# A nanobody against a Leptospira nucleotidyltransferase domain

The starting design is a 125-residue nanobody, modelled against a nucleotidyltransferase domain protein from Leptospira wolbachii. Structures and effects alike come from prediction, and none has been measured.

Target: MAGLFFFQNRDVLKMIQNEIKEKLRQIAKSHEKDGLEIIGYFGSFATNSENNKSDLDVLFRTTKIAADKYPGWKIFNLYEEVRKELEEEFKLKVDLADIDALTEIGKKYIIPSVVYV

Starting nanobody: QVQLQESGGGLVQAGGSLRLSCAASGHSIDSFIMGWFRQAPGKEREFVGAIKPNAEWTSYADSVKDRFTISRDNAKNTVYLEMNNLKPEDTAVYYCAARGALISSSVGRYGKDYWGQGTQVTVSS

Predicted starting complex, target first:
Amino acid sequence: MAGLFFFQNRDVLKMIQNEIKEKLRQIAKSHEKDGLEIIGYFGSFATNSENNKSDLDVLFRTTKIAADKYPGWKIFNLYEEVRKELEEEFKLKVDLADIDALTEIGKKYIIPSVVYV
Amino acid sequence: QVQLQESGGGLVQAGGSLRLSCAASGHSIDSFIMGWFRQAPGKEREFVGAIKPNAEWTSYADSVKDRFTISRDNAKNTVYLEMNNLKPEDTAVYYCAARGALISSSVGRYGKDYWGQGTQVTVSS
């Protein structure tokens, strides 16, 4: 019966991940015109170590469209808008990480753990 | 706590070139979006250019596009502004700015901005 319990836990984890991916894709699609792309999520939700107080850690990038549309510090208004939309959708605290702003240490620990959307 | 210090300003004739530097201390700029802003007398501070930690991602104000180039050297903890074909309307105090690229609910809606003291650029006709 240990194998059956293991399969049931794995199946639940797959369902949660699919729900996270689908919600991320929906919000990402609404921001394609803004040049913001969601790559995936990482951290405790990606390693199945989350608890009631865990943040959802979302990895994103921006394209040339975003650079042209949001000059200077205006780009941070877009980031905050997306972060708040994600918080409303998931009912969780959300942190955004810009792939183009990761340190070498950040790349080493974040990239391998990403669940891609 | 990052501290920013601009240098390289001065007087230059129209059509000339000038290179500004912004040395950061107290913290690495590896994860900062870096920018240049300028303020002419009696005018609001305006955006000049920005560069992400991934140095291929740059953005410029239309008024300086194709004349100014922002670059960074993370190993030297320094950002540069190369200004070419300078015009009298480029006369301003130029400020280096930094903002952390992590957008966290624990930091709230206000990422912290760090500003240099500015360096004067005067373009004579």

Numbering runs sequentially along each chain, without an antibody scheme.

The binder's I33, F37, R99 and D113 gather around target W73, with I33 and R99 also touching F76. In CDR2, K52 forms a salt bridge with target D98. In CDR3, I103 rests against target F60, Y79 and L96, bonding backbone to backbone with L96.

Each design changes the best binder so far, called the baseline.

## CDR3 and the target strand

Q: What is the predicted impact of L102->A + I103->V + Y110->L on binding strength?

A: It decreases, and the baseline stays. These CDR3 changes shrink L102, which grazed target L96, the well-packed I103, and Y110, which had no steady contact. No reliable pose emerges. Lost hydrophobic bulk is a plausible cause, but no single change can be blamed.

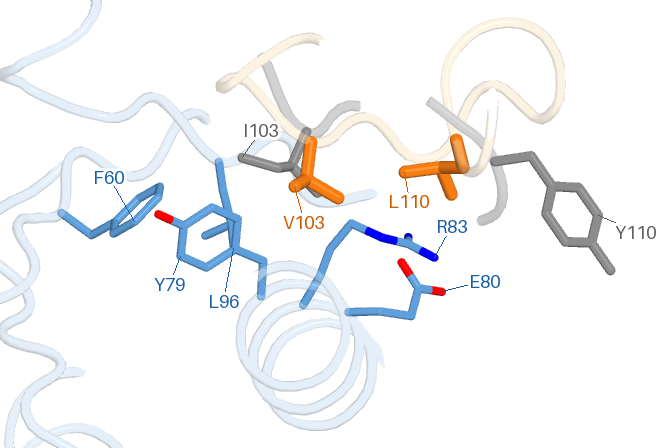
I103->V and Y110->L near target F60, Y79 and L96, with old side chains gray, new ones orange and target residues blue. Throughout, dashed lines are the polar contacts of just the one model drawn; the description keeps to bonds found in a majority of the models.

Q: What does I103->V + S104->I + Y110->L do to predicted affinity?

A: Raises it, and all three carry forward. Binder I104 gives up serine's hydrogen bond to target D95 and takes over I103's role, packing against F60, Y79 and L96 with the same backbone bond. V103 now lies against target D95, and L110 reaches target F76. The greasy patch apparently still gets its isoleucine, from one position along, though the credit belongs to the set.

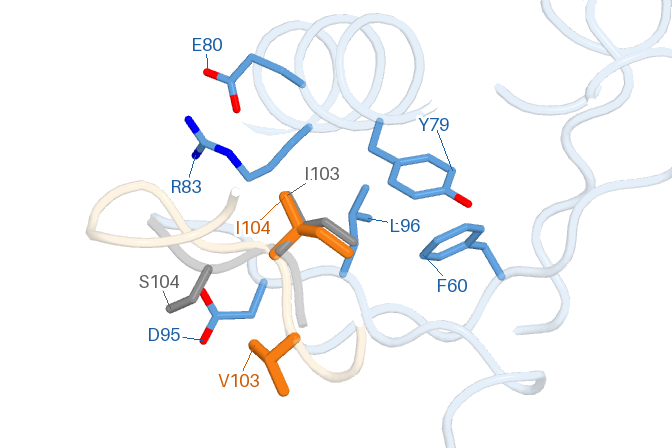
S104->I and I103->V beside target F60, Y79, D95 and L96.

## CDR2

Q: Does P53->S compromise predicted binding?

A: No, it's an improvement and becomes the baseline. Proline packed against target D100 and A101, while serine keeps only A101. Binder S31 gains a hydrogen bond to target A101's backbone, and K52 bonds to target T62's backbone while losing its D98 salt bridge. Removing proline's ring may let the loops settle differently.

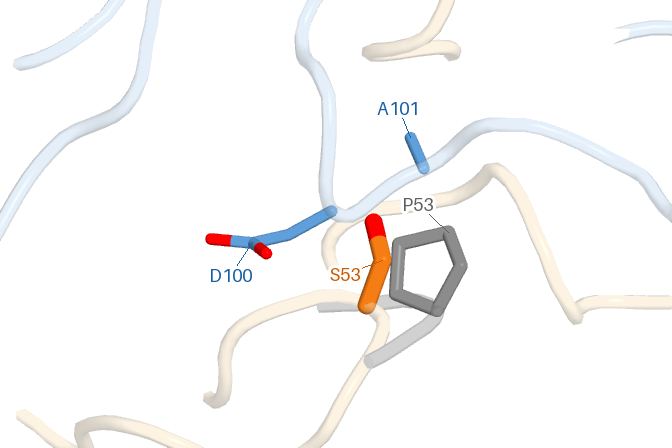
P53->S next to target D100 and A101.

Q: Is predicted binding better after T58->L?

A: No, it's far worse, and the change is dropped. Binder T58 made a backbone hydrogen bond to target K64, and with leucine the complex has no dependable pose. Leucine has the same backbone atoms, so threonine's beta-branched, polar side chain may help hold them in position.

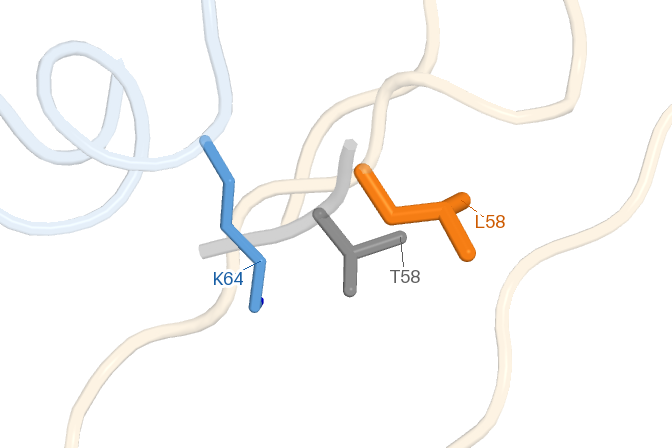
T58->L beside target K64.

## Around the target's aromatic residues

Q: Would S31->N + R99->Q + I104->W be expected to make binding worse or better?

A: Much worse, so the baseline holds. The changes replace CDR1's S31, bonded to target A101, R99, lying on target W73 and F76, and I104, seated against target F76, Y79 and L96. The model cannot place this binder with confidence. Tryptophan may be too large for isoleucine's seat, but its effect isn't isolated.

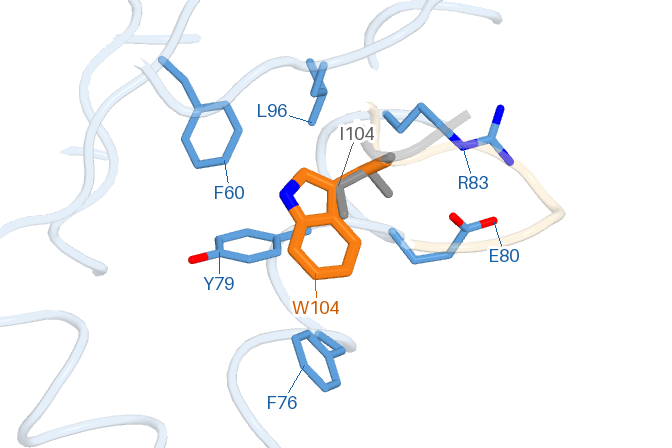
I104->W among target F60, F76, Y79 and L96.

Q: Would the G100->R variant outcompete the baseline?

A: Plausibly not. They are predicted to be evenly matched, and glycine stays. Either residue at this CDR3 position only brushes target F76. Binder S105 gains a hydrogen bond to target D95, with no evident benefit.

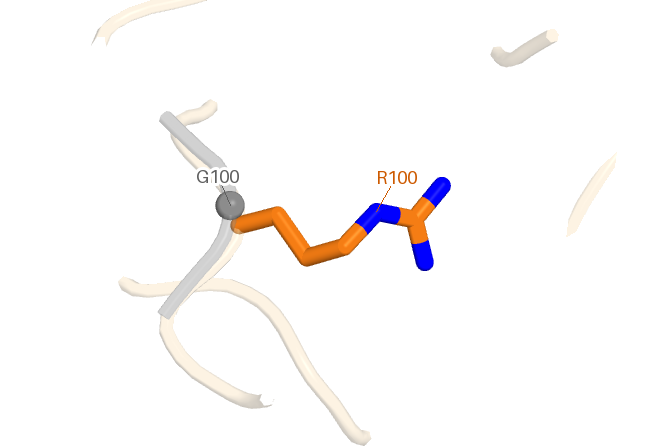
G100->R, with no target residue close enough to draw.

Q: How does R99->G affect predicted binding strength?

A: It increases, giving a new baseline. Arginine packed on target W73 and F76, which glycine hardly reaches. Elsewhere, binder S53 and S59 gain hydrogen bonds to the backbones of target D100 and A67, and binder A101 meets target Y79. Removing a bulky, charged side chain perhaps lets the surrounding loops fit more closely.

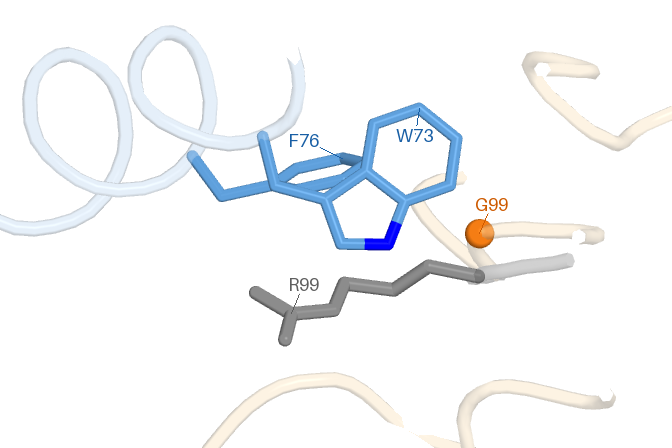
R99->G facing target W73 and F76.

## The loops around target D100 and A101

Q: What does D30->V + T58->L + G100->R do to predicted affinity?

A: Lowers it sharply, and none is kept. In CDR1, V30 packs on target A101 where aspartate had no steady contact, and R100 packs on target F76. However, L58 loses the bond to target K64, and S31 loses its hold on target A101. T58->L is the natural suspect, given its earlier result alone.

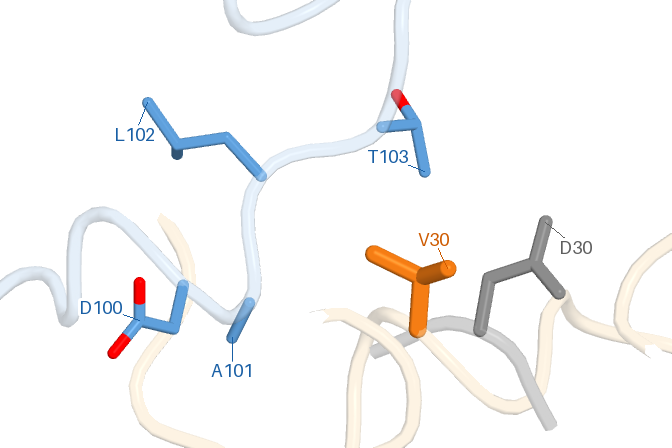
D30->V near target D100, A101, L102 and T103.

Q: Does S31->D compromise predicted binding?

A: Yes, severely, so serine stays. Its hydroxyl could hydrogen-bond to target A101's backbone, whereas aspartate scarcely touches that residue. Binder I104 also loses its packing on target L96. A negative charge probably sits poorly near backbone carbonyls and the acidic target D100.

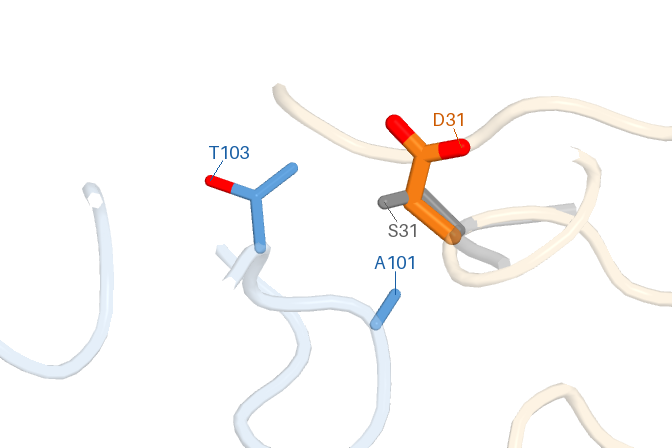
S31->D beside target A101 and T103.

Q: Is predicted binding better after G100->R, now that position 99 is glycine?

A: Not better; it's about unchanged, and the baseline stays. Arginine again only skims target F76. Binder S53's bond to target D100 disappears, as does binder A101's packing on target F76 and Y79. The contacts don't explain why those losses cost so little.

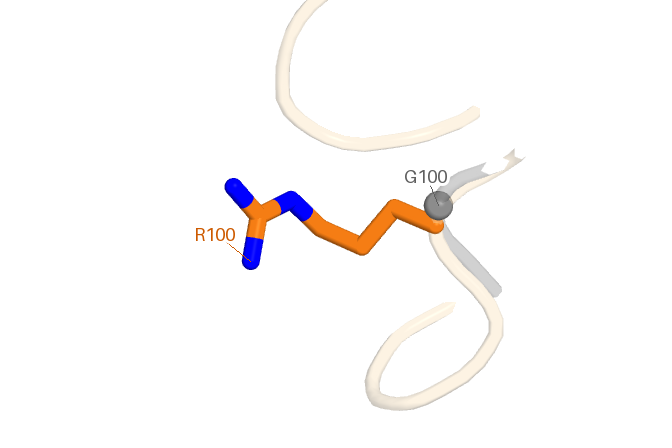
G100->R in the G99 background, with no target residue near enough to show.

Q: Would D30->V + T58->L + S106->G be expected to help binding or hurt it?

A: Hurt it badly, and the set is discarded. The pose shifts. V30 only grazes target residues 100 to 103, L58 loses the K64 bond, and G106 in CDR3 gives up serine's light touch around target K93 and D95. Binder S31 again leaves target A101. The causes can't be separated here.

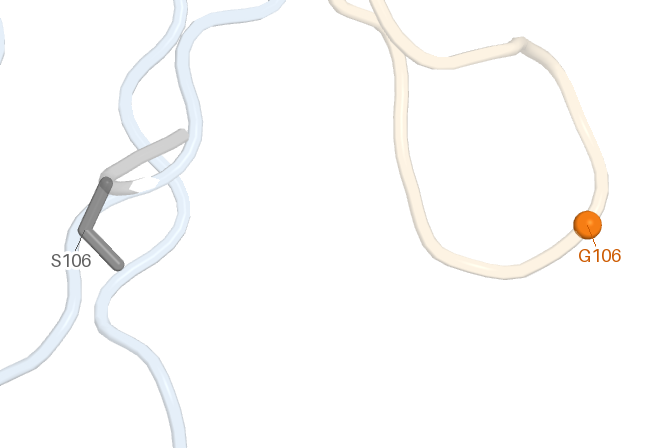
S106->G, with the old binder laid onto the new pose and no target residue close enough to draw.

Q: Would T58->L alone outcompete the current baseline?

A: No, it is predicted to lose by a wide margin, so threonine stays. This time there is a pose: the bond to target K64 is gone, and leucine just brushes target A67. Binder S53 loses its packing on target A101, and K52 returns to target D98. The disturbance seems to spread along CDR2.

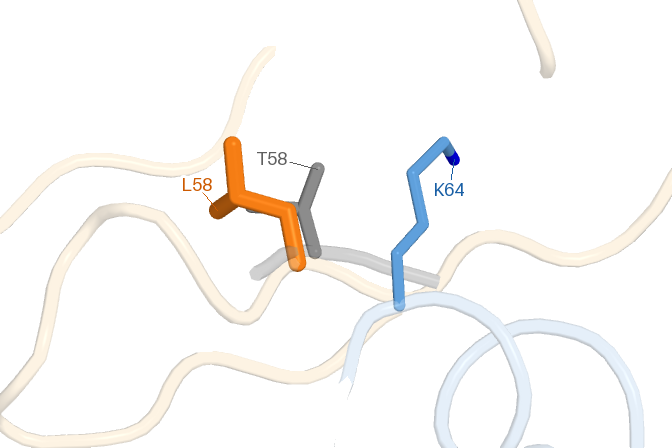
T58->L in the G99 background, beside target K64.

## The loop bases and the CDR2 turn

Q: What impact is G35->R predicted to have on binding strength?

A: It decreases, and glycine stays. At the end of CDR1, G35 barely met target W73, while arginine packs on both G72 and W73. But binder I33 loses W73, and S31's backbone partner moves from target A101 to L102. Glycine probably leaves room that the tryptophan needs.

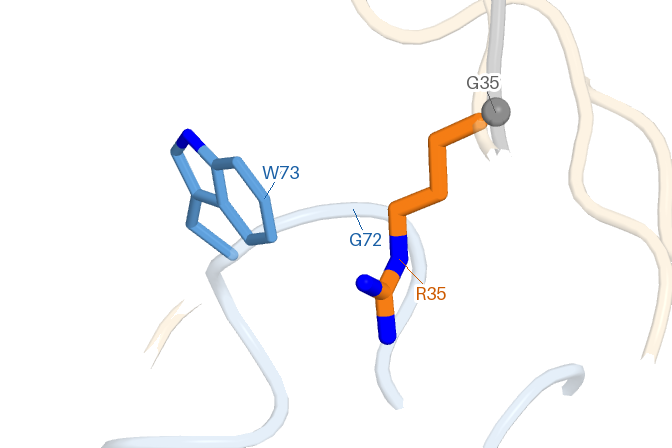
G35->R against target G72 and W73, with the old binder laid onto the new pose.

Q: What does S53->G do to predicted affinity?

A: Lowers it greatly, so it isn't kept. Serine bonded to target D100's backbone and packed on A101, while glycine makes no lasting contact. Binder S31 also stops packing on target A101. The missing side chain and extra flexibility may both loosen this turn.

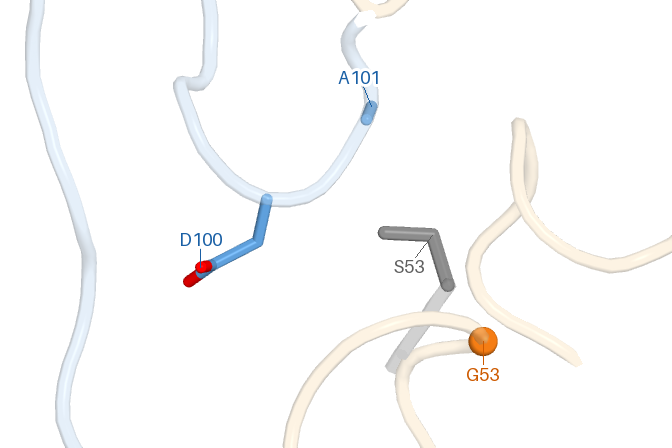
S53->G near target D100 and A101.

Q: Does K112->E compromise predicted binding?

A: No, it roughly matches the baseline, which stays. Neither residue at this CDR3 position steadily touches the target, which probably explains why reversing the charge is tolerated. Binder S31 loses its packing on target A101 without apparent cost.

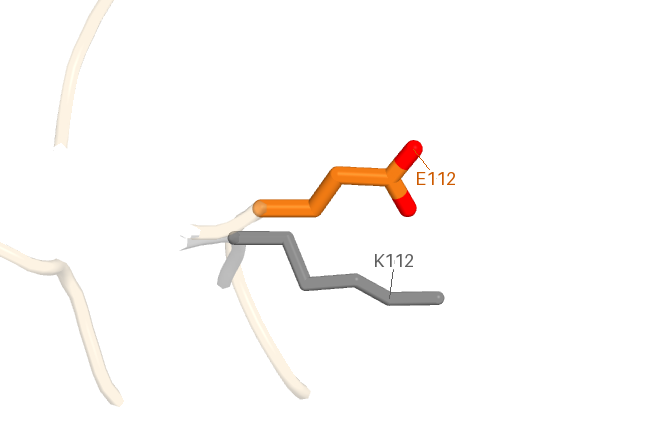
K112->E, with no target residue within drawing range.

Q: Is predicted binding better after S53->A?

A: No, it's worse, though less so than with glycine, and serine stays. Alanine keeps the packing on target A101 but cannot make the hydroxyl's bond to target D100. Together, the variants suggest that both a small side chain and its hydroxyl contribute.

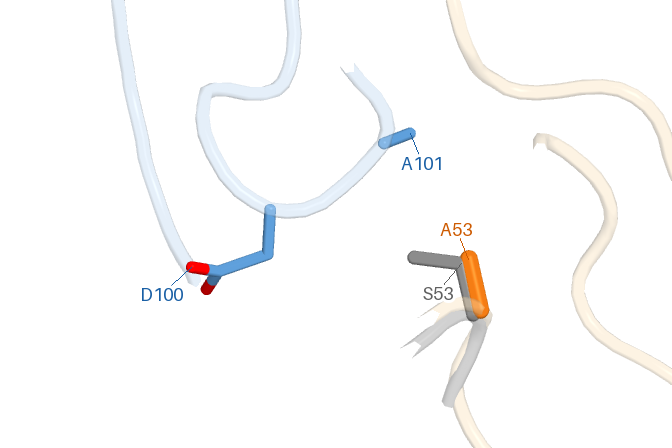
S53->A beside target D100 and A101.

## The whole interface

The best design carries P53->S + R99->G + I103->V + S104->I + Y110->L. It is predicted to bind far better than the start, with a confidently modelled interface.

Final nanobody: QVQLQESGGGLVQAGGSLRLSCAASGHSIDSFIMGWFRQAPGKEREFVGAIKSNAEWTSYADSVKDRFTISRDNAKNTVYLEMNNLKPEDTAVYYCAAGGALVISSVGRLGKDYWGQGTQVTVSS

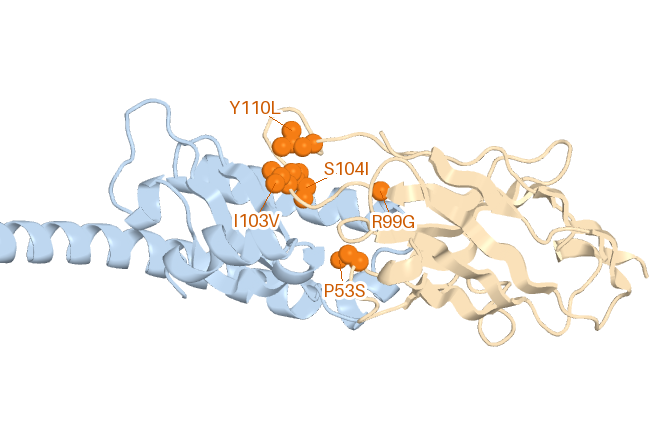
The final complex, with the target pale blue, the binder pale orange and changed side chains as orange spheres.

The predictions favor a branched hydrophobic residue against target F60, Y79 and L96, here binder I104, with backbone bonds from I104 and L102 to the target strand. Around target W73, they favor room: glycine over arginine at binder positions 35 and 99, with I33 and F37 packing and D113 hydrogen-bonding.

Near target D100 and A101, small hydroxyl side chains at binder positions 31 and 53 do best. Binder T58 holds target K64 through its backbone, flanked by the contacts of W57 and S59. Positions 100 and 112 tolerate the changes tried.

The models argue against aspartate at 31, leucine at 58, and proline, glycine or alanine at 53. They also warn against chasing one attractive contact, since the salt bridge from binder K52 to target D98 reappears in several designs predicted to bind worse.